Side-chain replacements in an antibody Fv against a DUF3240 protein

The target is a bacterial DUF3240 domain-containing protein, possibly a single domain of it: MKLIVVMSIEEYADHLRKLFITHKVPVYSEAPIQGFKLHQEQHEQDDWFVHRHLTIYSHLIFAFVAADKAQELLSAIENYSKENKLLNPIRAFQLAVENAV

The starting Fv, with VH and VL each numbered sequentially, is: VH: DVQLQESGPSLVKPSQTLSLTCSVTGDPSRVESGSWIRKFPGNRLEYMGYVFGLEEPEYNPSLKSRISITRDTSKNQYYLDLNSVTTEDTATYYCANGMLYYWGQGTLVTVSA VL: DIVLTQSPATLSVTPGNSVSLSCRASQSVYFHLHWYQQKSHESPRLLIKYISIRLSGIPSRFRGRGRGTRFRLSINSVETEDFGMYFCQQRESDPYTFGGGTKLEIK

A model of the two together, with the target as the first chain:
Amino acid sequence: MKLIVVMSIEEYADHLRKLFITHKVPVYSEAPIQGFKLHQEQHEQDDWFVHRHLTIYSHLIFAFVAADKAQELLSAIENYSKENKLLNPIRAFQLAVENAV
Amino acid sequence: DVQLQESGPSLVKPSQTLSLTCSVTGDPSRVESGSWIRKFPGNRLEYMGYVFGLEEPEYNPSLKSRISITRDTSKNQYYLDLNSVTTEDTATYYCANGMLYYWGQGTLVTVSA
Amino acid sequence: DIVLTQSPATLSVTPGNSVSLSCRASQSVYFHLHWYQQKSHESPRLLIKYISIRLSGIPSRFRGRGRGTRFRLSINSVETEDFGMYFCQQRESDPYTFGGGTKLEIK
């Protein structure tokens, strides 16, 4: 089982949620979030080594899914960003779940 | 700073096409979706549709046979075409971003013979 | 389409008193419910997003609450600048829809 975590600017939120629905994610959660930047003048070494514009994230979507669904979602998000030539990066991660109750 | 402004005719004859332009200025990179909303006499608001990124537009089903929403990224403009108008299409038309944070000032379009 | 029913249609209040406006959805919109204010001859203005989050510059006398299908906008100690139309809006599913509005007017 994997935890999928997706962060984006708020403007993408409704569209990313629809992507989860299209990919038949049975249960997911979302929340508006407040992102912060601690060092204002650093433009290089963008977070996560993607580079360029510093994006301050304001929306979170996450779900616990099977490993094959997690890989499917990561690929879909990457393709979605590329196909739409989105100006703000979307950050998506999968994490292993060791134990659950 | 983001500013949106509608432009186009204020009077359209029945059966013609209503065409409006939404111009985005200030920081157009902060507007990756264009929405169109109209307000009828009597204060009813209708979400007409939007276009996001490079996707096909999403339209209100009540308008789907008559509406077209497009964008020109190089001009930072969004366009609304509404075909075959009747007097029932008389309304104030607004453009906005996808989250409806930024709105144009609105333009009254009257459909009259 | 998700229908949003606002009540009352008109609410008359003396400045200084508190009011509560209702928005009811025909099906769950989860937290994708937003509130707008529109004064005469102005564009709508987003007041509260995601049920309860006030936008920057919105006075703390405005508060949103609710869940699922039932939502309320409260205005504590109404001021004369608060009179106008109030709309709820859902963005849970297409087409996005607005409520019919509540007119807040001076008593």

All structures and effects on binding here are computed rather than measured, each outcome being a judgment of a predicted interface.

The first mutant is VL R91->V, in CDR-L3. The arginine forms a salt bridge with target D14 and a backbone hydrogen bond with target R17. After this replacement, the Fv is predicted to bind far more loosely. No reliable bound structure emerges, so the valine's contacts are unknown. A short nonpolar side chain presumably leaves target D14 without its charged partner.

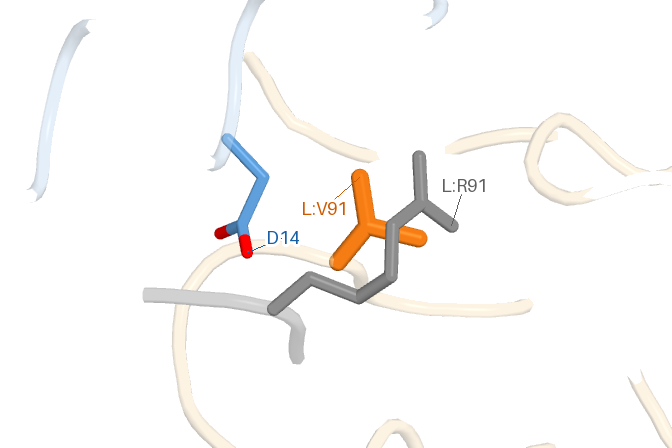
VL R91->V beside target D14, with the old side chain in gray, the new one in orange and the target in blue. The close-ups each come from a single predicted structure, whose polar contacts are dashed; the text counts only contacts that most of the models share.

VH G53->L adds a side chain in CDR-H2, where the glycine only grazes target N84. In this mutant, predicted recognition is far poorer than in the starting design. The leucine rests against target N84 and L86, but VH F52 loses its packing with target Y80 and L86, and VH E55 loses its backbone hydrogen bond with target N84. The added bulk probably displaces neighbors from more valuable contacts.

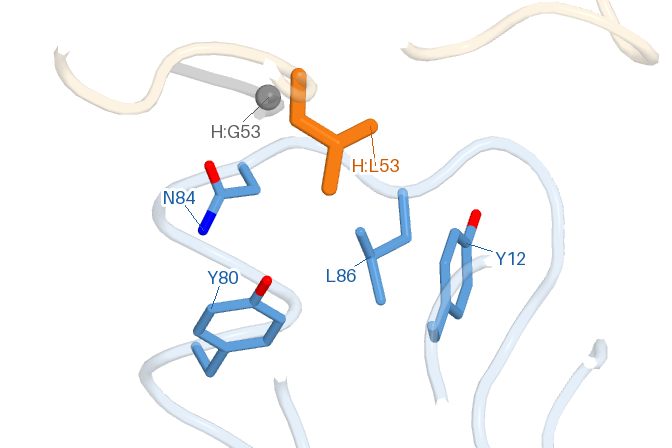
VH G53->L with target Y12, Y80, N84 and L86.

VL R91->K puts a different positive residue in place of the arginine that pairs with target D14. The replacement lowers predicted affinity sharply. The lysine hardly reaches target D14 or R17, and VL Y96 trades its hydrogen bond with target K18 for one with D14. Taken with the valine result, this suggests that the position needs arginine's reach and broad guanidinium group as well as its charge.

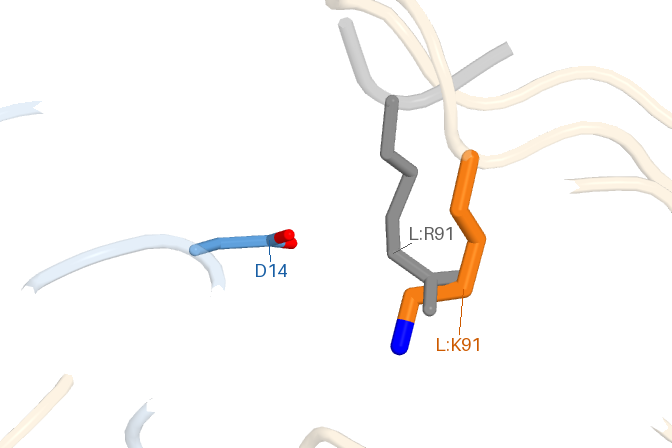
VL R91->K with target D14.

VH S29->D changes a CDR-H1 serine that lightly brushes target L87. Modelling suggests that this greatly hinders recognition. The aspartate packs against target L87 and no contact is lost, so the contacts do not explain the result. One possible cost is holding a carboxylate against a nonpolar side chain.

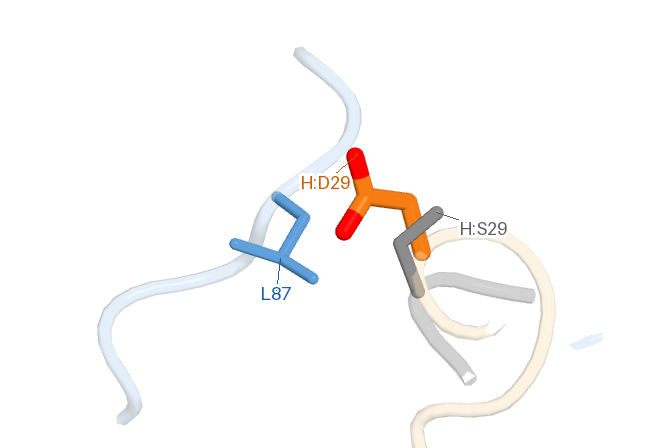
VH S29->D with target L87.

VL F31->D replaces a CDR-L1 ring that lies across target E30, A31 and P32. Predicted binding deteriorates steeply against the best design so far, and the complex cannot be modelled with confidence. The aspartate likely gives up the ring's packing surface while bringing a negative charge toward target E30.

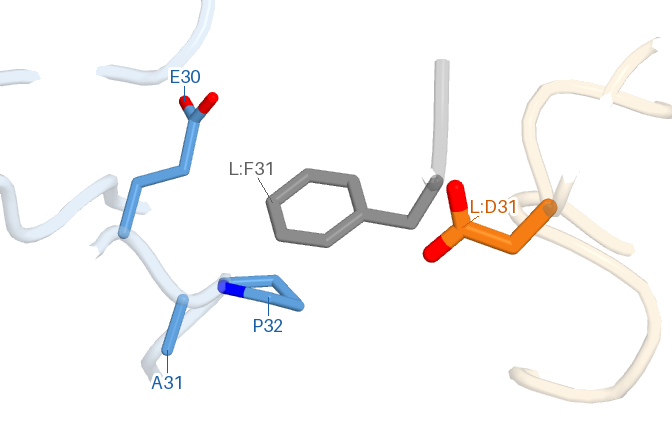
VL F31->D with target E30, A31 and P32.

VH G98->K places a long, charged side chain in CDR-H3, where the glycine makes only slight contact with target E11. The computed call is worse. The lysine gains a salt bridge with target D14, and some new contacts form nearby. However, VH E32 loses its backbone hydrogen bond with target E11, and VH Y50 lets go of target H15 and K18. Making room for the lysine seems to cost more than the ion pair returns.

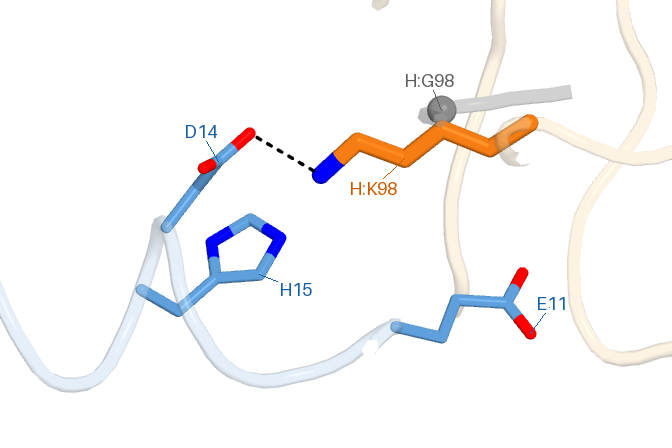
VH G98->K with target E11, D14 and H15.

VH E55->Q neutralizes a CDR-H2 glutamate that packs against target Y80, hydrogen bonds to it, and makes a backbone hydrogen bond with target N84. After the replacement, the Fv is expected to bind more loosely. The glutamine keeps the backbone bond and leans on target N84, but no longer engages Y80. The carboxylate is probably the better acceptor for that tyrosine's hydroxyl.

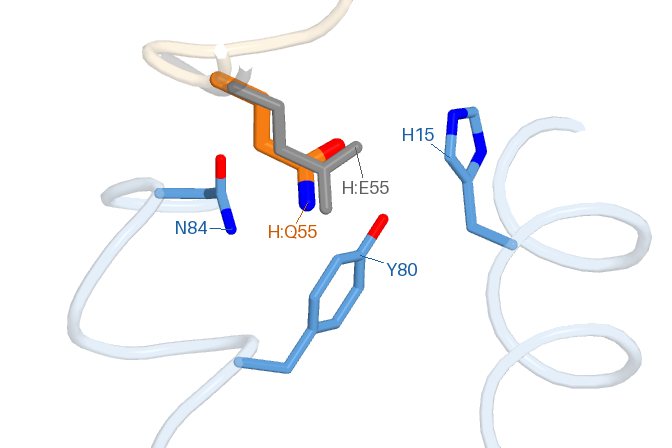
VH E55->Q with target H15, Y80 and N84.

VL D94->P changes the CDR-L3 aspartate that forms a salt bridge with target K18. In this mutant, modelled recognition is poorer. The proline has no lasting contact with the target, and VL E92 loses its bonds to target R17. VH E58 takes up a salt bridge with target K18, but apparently cannot make up for the disturbance to CDR-L3.

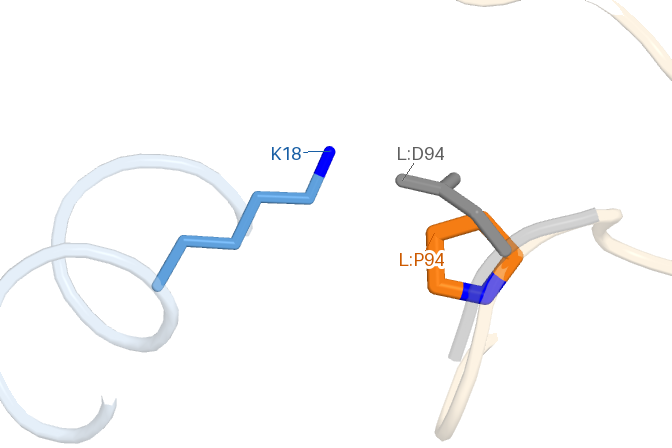
VL D94->P with target K18.

VL H32->K replaces a CDR-L1 histidine that hydrogen bonds to target R17 and E30 and packs against R17. The effect is a large drop in predicted affinity. The lysine forms a salt bridge with target E30 but sits close to the positive R17, and VL R91 loses its bonds to target D14 and R17. Histidine, which can stay neutral, probably fits better between opposite charges.

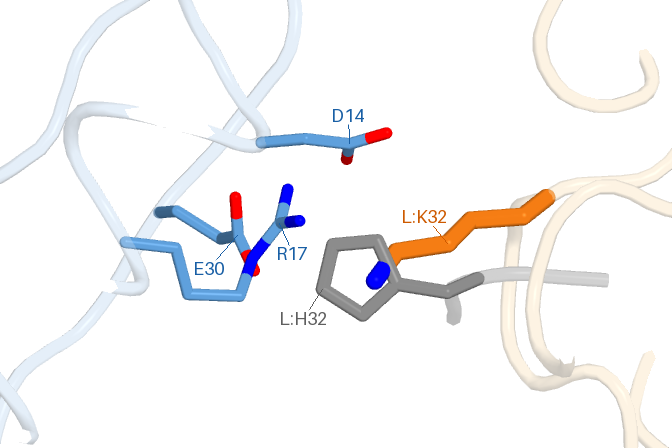
VL H32->K with target D14, R17 and E30.

VL Y50->F removes the hydroxyl from a CDR-L2 ring resting on target E10 and P32. The prediction is that this hinders recognition. The phenylalanine keeps the same packing partners, while hydrogen bonds are lost between VL H32 and target R17 and between VL Y96 and target K18. The hydroxyl may help seat VL, though the ring's own contacts do not explain the decline.

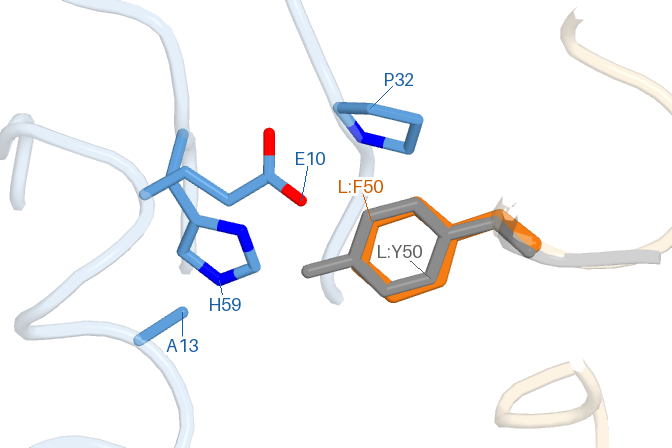
VL Y50->F with target E10, A13, P32 and H59.

VH E32->N shortens and neutralizes a CDR-H1 glutamate. That residue hydrogen bonds to target Y12, N88 and the backbone of L87, packs against Y12 and L87, and has a backbone hydrogen bond with target E11. Computed binding falls far below that of the best design so far. The asparagine holds target E11 and Y12 but loses L87 and N88, so it is likely too short to join these separate stretches of the target.

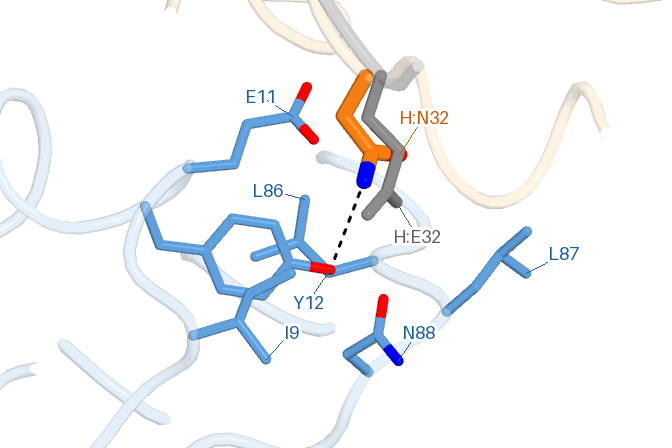
VH E32->N with target E11, Y12, L87 and N88 among the surrounding residues.

VH F52->D replaces the CDR-H2 ring nestled among target Y12, H15, Y80 and L86. The computed call is far worse. There is no dependable model of the complex, but a small charged group is presumably a poor match for this largely aromatic and nonpolar patch. The starting design remains the best design so far.

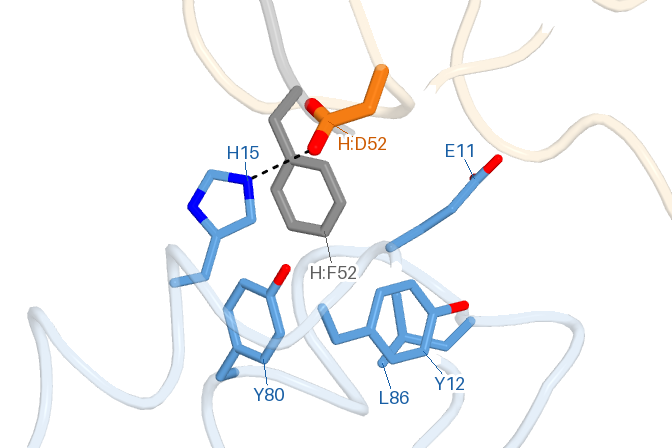
VH F52->D with target E11, Y12, H15, Y80 and L86.

VL E92->D shortens a CDR-L3 glutamate that meets target R17 through a salt bridge and a backbone hydrogen bond. After this replacement, the Fv is predicted to bind more tightly. The aspartate keeps the backbone bond and loses the salt bridge, so the contacts do not account for the gain. A shorter, less flexible side chain may suit the loop. VL D92 is carried forward.

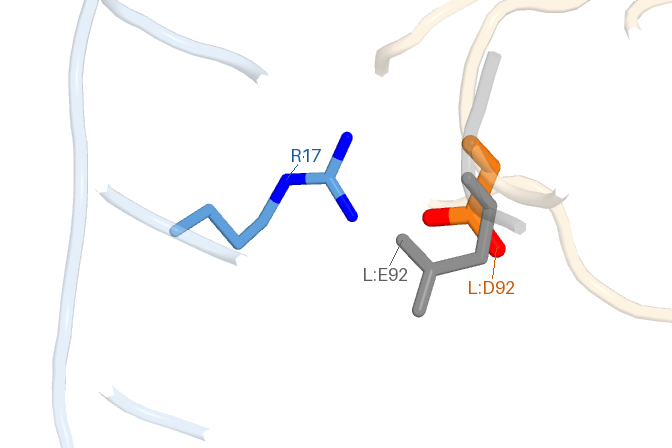
VL E92->D with target R17.

On that background, VH F52->I puts a branched aliphatic side chain in place of the ring touching target Y12, H15, Y80 and L86. Predicted recognition is far poorer in this mutant. The isoleucine reaches only target Y12, and VH E55 loses its hydrogen bond to target Y80. Nonpolar character alone seems insufficient without the breadth of the ring, and the phenylalanine stays.

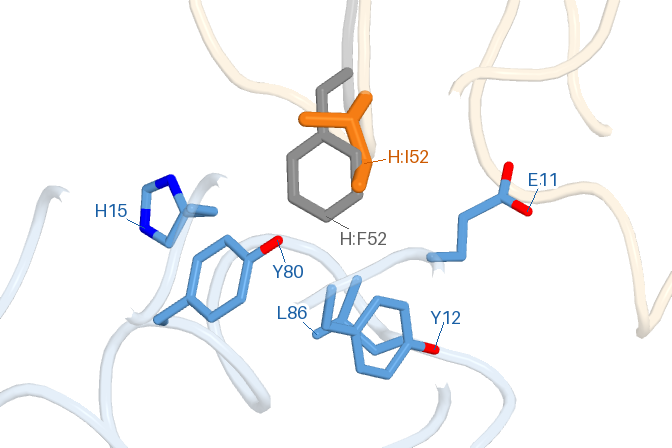
VH F52->I with target E11, Y12, H15, Y80 and L86.

VH S33->Q lengthens a CDR-H1 serine that has a backbone hydrogen bond with target E11. The replacement raises predicted affinity. The glutamine retains that bond and adds a hydrogen bond to target H15, while VH N97 and G98 gain hydrogen bonds with target E11, the latter involving backbone. The longer amide appears to reach a new partner without displacing its neighbors. VH Q33 joins VL D92 in the best design so far.

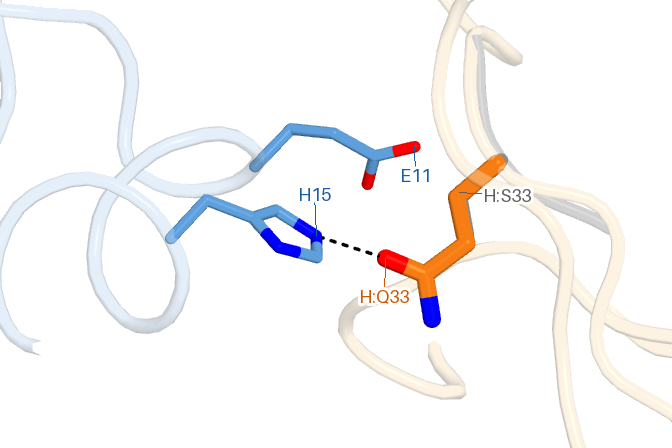
VH S33->Q with target E11 and H15.

VL D94->Q substitutes a neutral amide for the aspartate paired with target K18. Modelling suggests that this strongly hinders recognition, and it is not kept. The glutamine only skims target K18, and VL Y96 loses its hydrogen bond to that lysine. As with proline, VH E58 pairs with target K18 without rescuing the mutant, which points to a need for the acid at VL 94 itself.

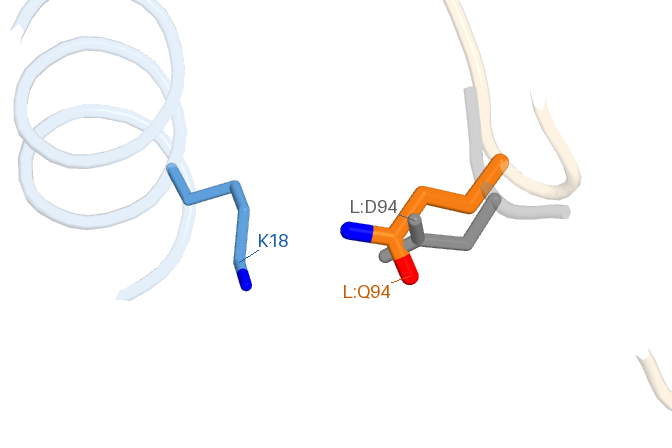
VL D94->Q with target K18.

VH M99->N exchanges a CDR-H3 methionine that lies against target E10 and E11 and, in this background, has a backbone hydrogen bond with E11. Predicted binding improves over the best design so far. The asparagine trades those contacts for a hydrogen bond to target E10. A small polar donor probably suits this acidic surface better, even though VH N97 loses its bond to target E11 and VH E32 now lies near that like charge. VH N99 is carried forward.

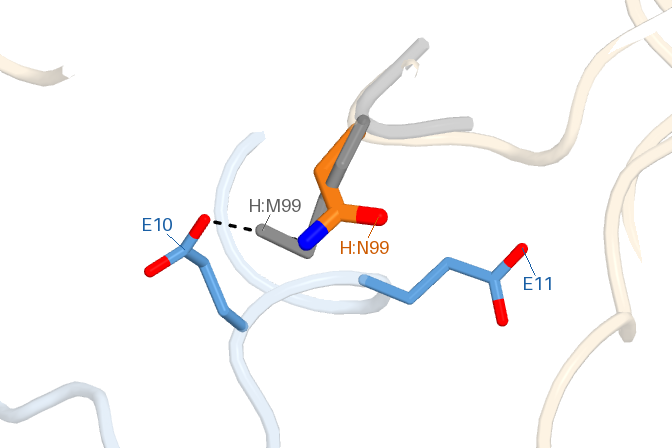
VH M99->N with target E10 and E11.

VH F52->L places leucine where the ring contacts target Y12, H15, Y80 and L86. The computed call is far worse. The leucine retains target H15 and Y80 but misses Y12 and L86, and VH E55 loses its hydrogen bond to target Y80. Leucine and isoleucine each cover only part of the patch, which likely explains why neither can stand in for phenylalanine.

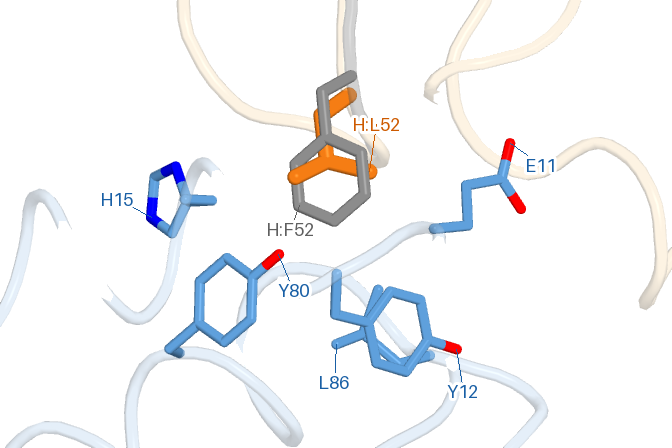
VH F52->L with target E11, Y12, H15, Y80 and L86.

The best design overall is VH S33->Q/VH M99->N/VL E92->D, which has a confidently modelled interface and is predicted to bind far better than the starting Fv: VH: DVQLQESGPSLVKPSQTLSLTCSVTGDPSRVEQGSWIRKFPGNRLEYMGYVFGLEEPEYNPSLKSRISITRDTSKNQYYLDLNSVTTEDTATYYCANGNLYYWGQGTLVTVSA VL: DIVLTQSPATLSVTPGNSVSLSCRASQSVYFHLHWYQQKSHESPRLLIKYISIRLSGIPSRFRGRGRGTRFRLSINSVETEDFGMYFCQQRDSDPYTFGGGTKLEIK

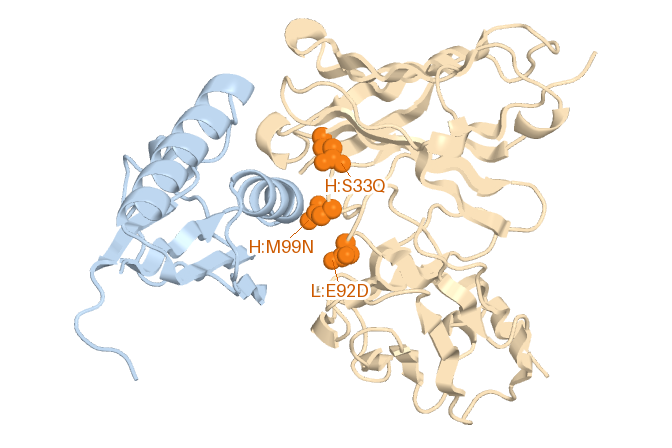
The whole final complex, with the target in pale blue, the Fv in pale orange and the side chains that differ from the start as orange spheres.

On VH, the predictions favor an aromatic ring at 52 spanning target Y12, H15, Y80 and L86, with glycine at 53 leaving it room. They favor glutamate at VH 32 to link target Y12 with L87 and N88, and at VH 55 to engage target Y80. Neutral amides do well at VH 33, where glutamine reaches target H15, and at VH 99, where asparagine meets target E10.

On VL, they favor arginine at 91 facing target D14 and aspartate at 94 facing target K18. Around target R17, they prefer aspartate to glutamate at VL 92 and histidine to lysine at VL 32. Phenylalanine at VL 31 and tyrosine at VL 50 supply the rings that cover target P32.

The predictions argue against trading these rings for acids, using an aliphatic residue at VH 52, neutralizing the acids at VH 32, VH 55 or VL 94, placing aspartate at VH 29, or adding long side chains at VH 53 or 98. A new salt bridge is no guarantee of a gain: the lysines at VH 98 and VL 32 each make one, yet both disrupt neighboring contacts and lower predicted affinity.